A glutamate on a strand, with a tryptophan close by, marked the site on this target, an archaeal transcriptional regulator of the BlaI/MecI/CopY family. The binder was an antibody Fv. All structures and binding outcomes here were computed, and none was measured.

Target: MDYRRLEGDEAVDHILQVLREAGRPLTTKEVQEETEKRRVQCPDSTVVFLNRLRRKGVIEGERSRERRGWVWWVQP

Starting Fv: VH: EVQLVESGAEVKKPGSSVKVSCKASGYTFRYLATHWVRQAPGQGLEWMGGIYALFQRPYYAQKFQGRVTITADESTSTAYMELSSLRSEDTAVYYCARRATGGQNAFGVWGQGTTVTVSS VL: QSALTQPASVSGSLGQSVTISCTGTSSDVGGFNRVSWYQQHPGKAPNLMIYETTRRSGVSNRFSGSKSGNTASLTISGLQAEDEADYYCSSRANPYQYVFGGGTKLTVL

The predicted pose of the binder on its target:
Amino acid sequence: MDYRRLEGDEAVDHILQVLREAGRPLTTKEVQEETEKRRVQCPDSTVVFLNRLRRKGVIEGERSRERRGWVWWVQP
Amino acid sequence: EVQLVESGAEVKKPGSSVKVSCKASGYTFRYLATHWVRQAPGQGLEWMGGIYALFQRPYYAQKFQGRVTITADESTSTAYMELSSLRSEDTAVYYCARRATGGQNAFGVWGQGTTVTVSS
Amino acid sequence: QSALTQPASVSGSLGQSVTISCTGTSSDVGGFNRVSWYQQHPGKAPNLMIYETTRRSGVSNRFSGSKSGNTASLTISGLQAEDEADYYCSSRANPYQYVFGGGTKLTVL
Repeated sequence: MDYRRLEGDEAVDHILQVLREAGRPLTTKEVQEETEKRRVQCPDSTVVFLNRLRRKGVIEGERSRERRGWVWWVQP
Repeated sequence: EVQLVESGAEVKKPGSSVKVSCKASGYTFRYLATHWVRQAPGQGLEWMGGIYALFQRPYYAQKFQGRVTITADESTSTAYMELSSLRSEDTAVYYCARRATGGQNAFGVWGQGTTVTVSS
Repeated sequence: QSALTQPASVSGSLGQSVTISCTGTSSDVGGFNRVSWYQQHPGKAPNLMIYETTRRSGVSNRFSGSKSGNTASLTISGLQAEDEADYYCSSRANPYQYVFGGGTKLTVL
């Protein structure tokens, strides 16, 4: 089953909603799982898209030794 | 040019409320959270909370929970901070701020500050 | 109560170097992990100078940031009169809560 690829503002709104609803920092895999639950996909690979948003200041992200990769979250 | 322009200074009596505005320009207001930071005279910086314009539920520092209301209006690219039940200790300069870009978890753009004076 | 500790004041003569410390508790994500430094002149808004060791565009290379263990440091070399200001470090108490140090007043003698 093919998932609809999100673009533009819809993709940004999706990520912001996922991270806001999580109430905790999520790994890239966890963001990917939430995205798949909604039967959609990010414009690029999940990590590439999330890093783009991080560099623009839209979301926060950090490398975590404990989680063995990136974790992502939003400030209110 | 990226700018945050705040409303003018306020003089208030104890027990009243104040609402400060912060007009953003030069960037996509919807996607970048607006934060509020205050500074009492001779004191340090204190983070109060923030909001993403597309959400209706702001996030607050625990100290201010229950007295502060932060809102945003996408149509005017303006954020608001309202502080109620004012006390003399709330006399401060109130700044709005936006996150830095380039992946930095810091405040890269600041408003000019709004002086709020609470006196009898 | 601030979770980040800075000295209340430091001083140095024109041309000297000074270091301002910022001490917190260690954490991984969303704690004392990434430190930012702000300069504030009287009557002005704070200005982001450095994130970790990266200077913001337009910030003099006389300003440098470093970190060892639970202490971050801002070093200002070749002190000039305009460096006289208040300096704040900032980091996180947790992923969602920003904290500032108490601030350090730098006096240039």

Numbering is sequential along each chain. Binder residues are labelled heavy or light, and unlabelled residues are the target's. At the start, that glutamate, E60, formed salt bridges with heavy R99 and light R92. Light-chain loops covered the tryptophan, W73, while heavy CDR1 and CDR2 met the helix bearing D13, L16 and R20.

Light Y96Q was predicted to be very harmful relative to the start, the first incumbent. This CDR3 tyrosine had rested on W73 and hydrogen-bonded to the R24 backbone. With glutamine no reliable pose emerged, suggesting that the ring mattered.

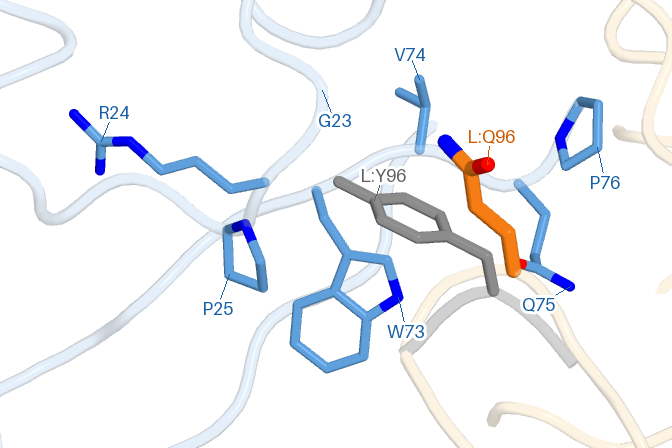
Light Y96Q laid onto the earlier pose near R24 and W73, with the old side chain gray, the new one orange and target residues blue. Throughout, dashed lines are the polar contacts of just the one model drawn; the text goes by what most predictions agree on, which may be fewer bonds.

Heavy I51W also had a strongly negative predicted effect. The CDR2 isoleucine had made no lasting target contact, so contacts did not explain why the pose became uncertain. Tryptophan may have disturbed the loop's own packing.

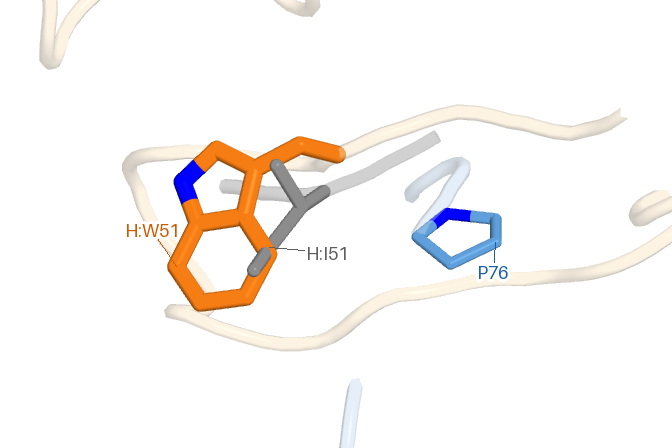
Heavy I51W laid onto the earlier pose, with target P76.

Heavy L32H + Y52L + R57T + N105Y was predicted to be very harmful. Heavy Y52 had bonded to the V58 backbone and touched V74 and Q75, while heavy N105, in CDR3, had lain against E60. The variant could not be placed reliably, and no single edit could be blamed.

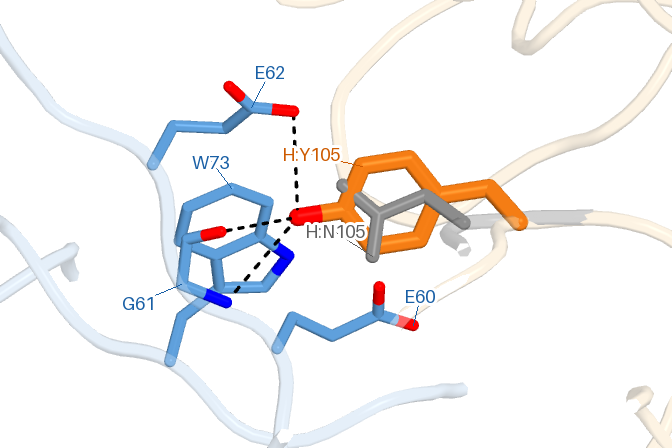
Heavy N105Y beside E60, G61, E62 and W73.

For heavy L32H + Q56G + R57T + T101D the predicted effect was strongly positive, making it the incumbent. The CDR1 histidine kept leucine's contacts with G57 and V58 and added a hydrogen bond to the K56 backbone. In CDR2, threonine hydrogen-bonded to R20 and removed a positive charge beside it, plausibly relieving repulsion. The CDR3 aspartate only grazed R55 and K56, and heavy position 56 had no steady contact before or after. The credit belonged to the set.

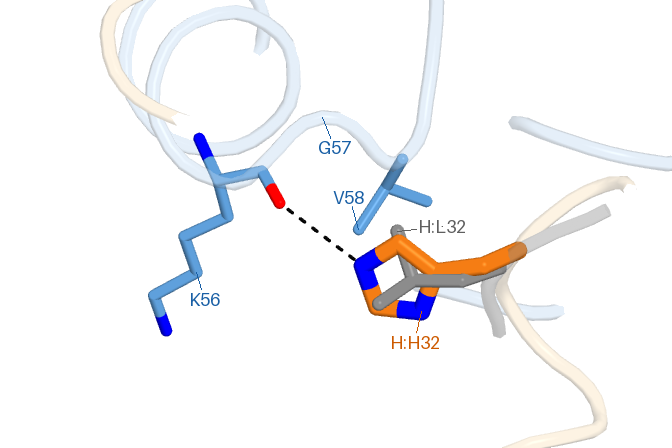
Heavy L32H with K56, G57 and V58.

Heavy L54W + N105Y was predicted to be very harmful against this new incumbent. The leucine had touched L16, and the asparagine now bonded to E62 as well as lying on E60. Enlarging both left no dependable pose.

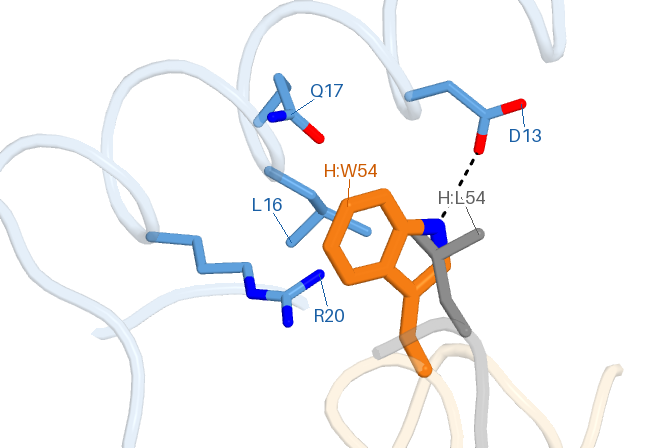
Heavy L54W with D13, L16, Q17 and R20.

Heavy N105Y alone had a strongly negative predicted effect too. The pose was again uncertain, so this edit could have accounted for both earlier losses that included it. A small amide apparently suited the space by E60 and E62 better than a large ring.

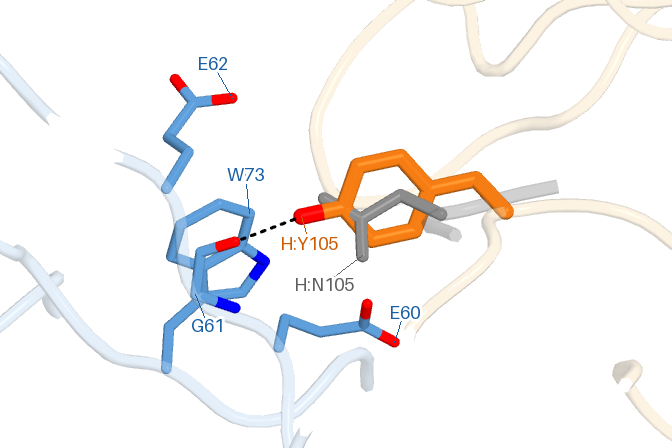
Heavy N105Y near E60, E62 and W73.

Heavy R30K + D101T + G102N + N105R was predicted to be very harmful. Heavy R30 had formed a salt bridge with D13, and heavy G102 a backbone-to-backbone bond with R55. Arginine at heavy 105 might seem a match for two glutamates, but this combination gave no trustworthy pose in which to judge it.

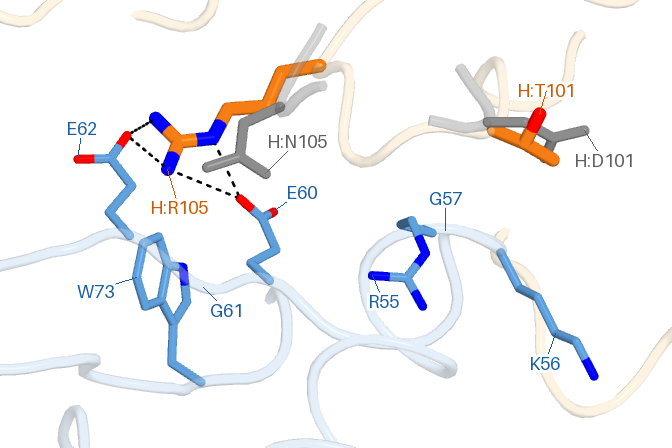
Heavy N105R + D101T with R55, K56, E60 and E62.

The predicted effect of heavy F55Q + heavy N105Y + light P95Y + light Y96M was strongly negative. Besides repeating the tyrosine edit, it replaced the phenylalanine covering L16, R20 and V74 and two light CDR3 residues lying on W73. No convincing pose remained.

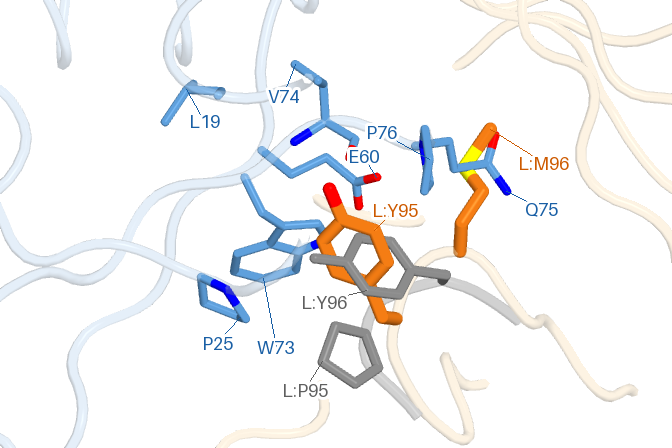
Light P95Y + Y96M laid onto the earlier pose near P25, W73 and P76.

Heavy A33H + light V29Q was likewise predicted to be very harmful. The histidine, like alanine, merely brushed Q75. In light CDR1, glutamine lost the valine's contacts with E62, S64, V71 and W73, perhaps being too long and polar. The pose shifted, taking heavy H32 off G57 and V58 and heavy Y52 off V74.

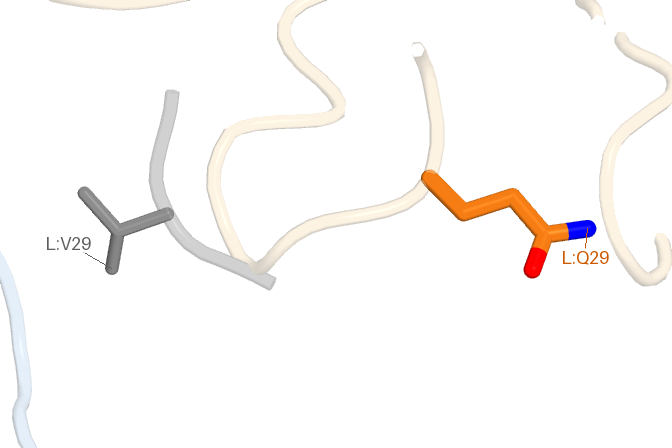
Light V29Q, with the old binder laid onto the new pose and no target residue near enough to draw.

With heavy F55Q + heavy R98D + heavy R99M + light R34Y, the predicted effect was strongly negative. Three arginines went, including the one paired with E60 and the one against E62, and their replacements found no steady partner. The Fv adopted a different pose, with heavy Q55 over W73 and P76. Lost charge complementarity was a plausible cause.

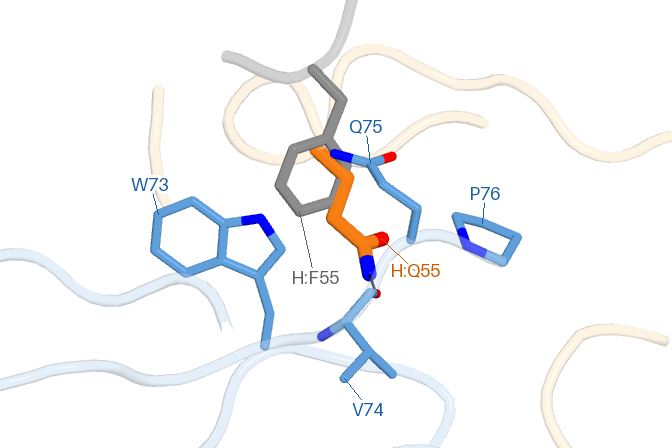
Heavy F55Q with W73, V74, Q75 and P76, the old binder laid onto the new pose.

Heavy L54Y was predicted to be helpful and was carried forward. Where leucine had touched only L16, tyrosine lay across D13 and L16 and hydrogen-bonded to Q17. Light R34 also gained a bond to the R63 backbone. These gains apparently outweighed losses in heavy CDR1, including the salt bridge from heavy R30 to D13.

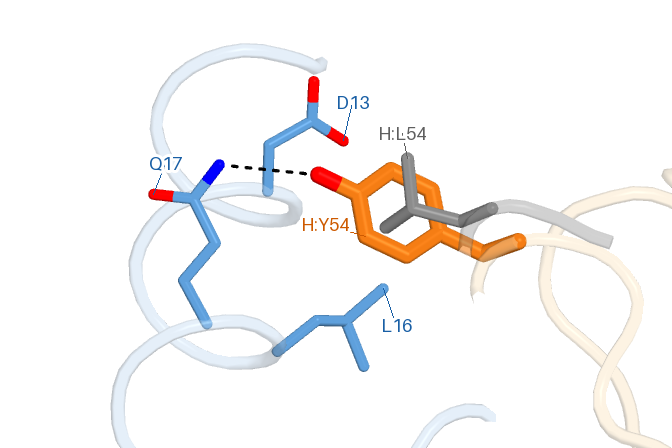
Heavy L54Y with D13, L16 and Q17.

Light Y96I + Y98E had a strongly negative predicted effect. Isoleucine kept P76 but lost W73 and the R24 backbone bond. The glutamate made no steady contact and may have been repelled by E60. Elsewhere, heavy N105 lost its bond to E62.

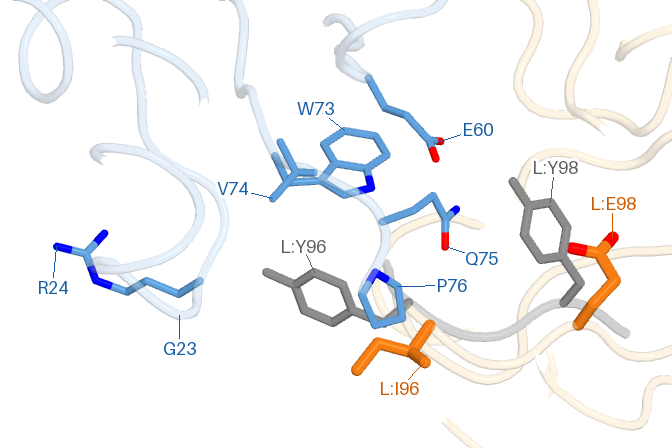
Light Y96I + Y98E with R24, E60, W73 and P76.

Heavy A33V + light R92W was predicted to be very harmful. Valine settled against Q75, but tryptophan gave up the salt bridge to E60 and found nothing in its place. Heavy N105 and light R34 also lost contacts with E62, pointing to a loosened hold on the acidic strand, though neither edit was tested alone.

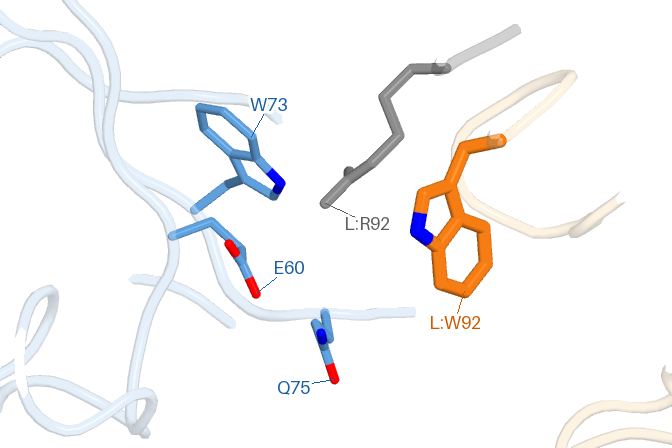
Light R92W with E60, W73 and Q75.

Heavy D101T + light Q97T had a positive predicted effect and became the incumbent. The contacts did not explain why. The restored heavy threonine only skimmed R55 and K56, as aspartate had, light position 97 still had no steady contact, and heavy R99 lost a bond to the I59 backbone.

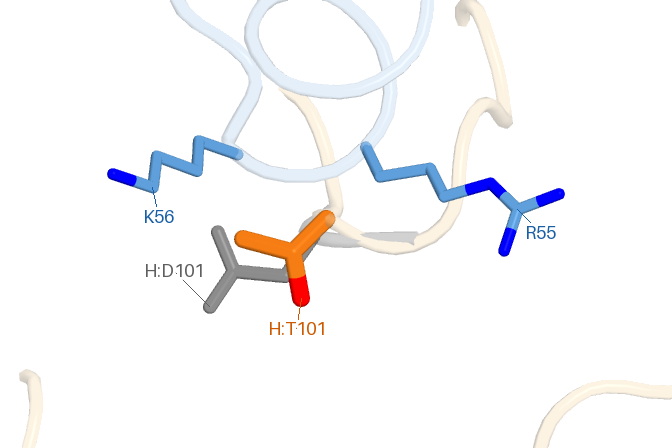
Heavy D101T with R55 and K56.

Heavy N105Y, made on this incumbent, was predicted to be very harmful. This time there was a pose to inspect. The ring lay on E60 and E62 and the bond to the G61 backbone survived, but the hydrogen bond to E62 did not. Despite some new contacts elsewhere, heavy A33 and heavy H35 came off Q75, as though the bulk had nudged the interface.

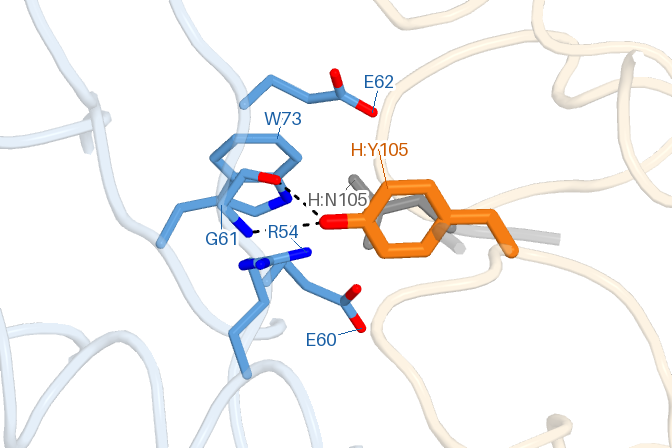
Heavy N105Y with R54, E60, G61, E62 and W73.

For heavy R99L + G103L the predicted effect was strongly negative. The arginine had held E60 and the G57 backbone, and the glycine's backbone had bonded to R54. Leucine cannot form a salt bridge, and the Fv took a different pose, with heavy L99 against Q75 and P76.

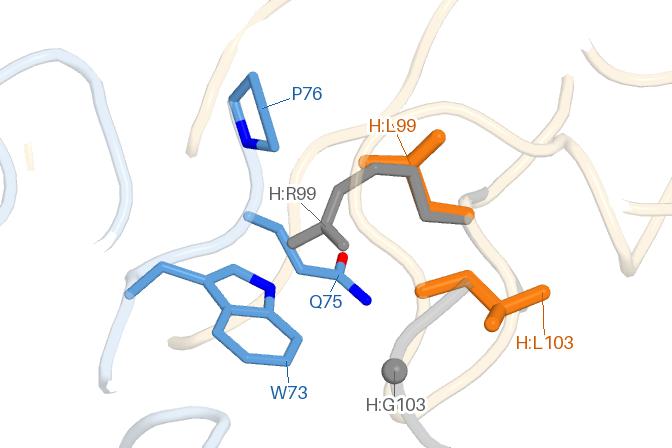
Heavy R99L + G103L with W73, Q75 and P76, the old binder laid onto the new pose.

Heavy Y54F was predicted to be harmless but no real gain, so the incumbent stayed. Phenylalanine covered D13, L16 and Q17 without the hydrogen bond, suggesting that the ring mattered more than the hydroxyl.

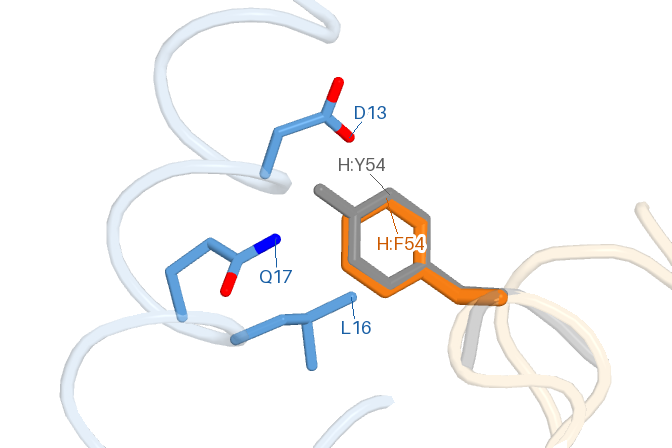
Heavy Y54F with D13, L16 and Q17.

The best design overall carried heavy L32H + L54Y + Q56G + R57T and light Q97T, with heavy 101 back at threonine. Its modelled interface was confident, and the predicted effect relative to the start was strongly positive.

Final Fv: VH: EVQLVESGAEVKKPGSSVKVSCKASGYTFRYHATHWVRQAPGQGLEWMGGIYAYFGTPYYAQKFQGRVTITADESTSTAYMELSSLRSEDTAVYYCARRATGGQNAFGVWGQGTTVTVSS VL: QSALTQPASVSGSLGQSVTISCTGTSSDVGGFNRVSWYQQHPGKAPNLMIYETTRRSGVSNRFSGSKSGNTASLTISGLQAEDEADYYCSSRANPYTYVFGGGTKLTVL

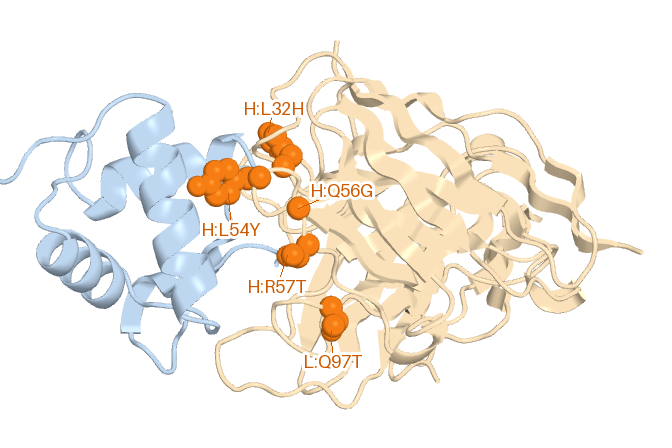
The whole final complex, with the target pale blue, the binder pale orange and side chains that differ from the start as orange spheres.

Along the acidic strand, the predictions favored positive and compact polar side chains: heavy R99 and light R92 at E60, light R34 at E62, and heavy N105 touching both. Around W73 they favored light P95 and the aromatic light Y96. On the L16 helix they favored rings at heavy 31, 54 and 55, with tyrosine or phenylalanine serving about equally at heavy 54. Neutral heavy T57 beside R20 and heavy H32 beside G57 were favored as part of a set.

The clearest things to avoid were tyrosine at heavy 105, glutamine at light 96 and tryptophan at heavy 51, each predicted to be very harmful alone. Combined edits also argued, less directly, against removing the arginines facing the glutamates, putting glutamine at light 29, or adding side chains to heavy G102 and G103, whose backbones bonded to R55 and R54.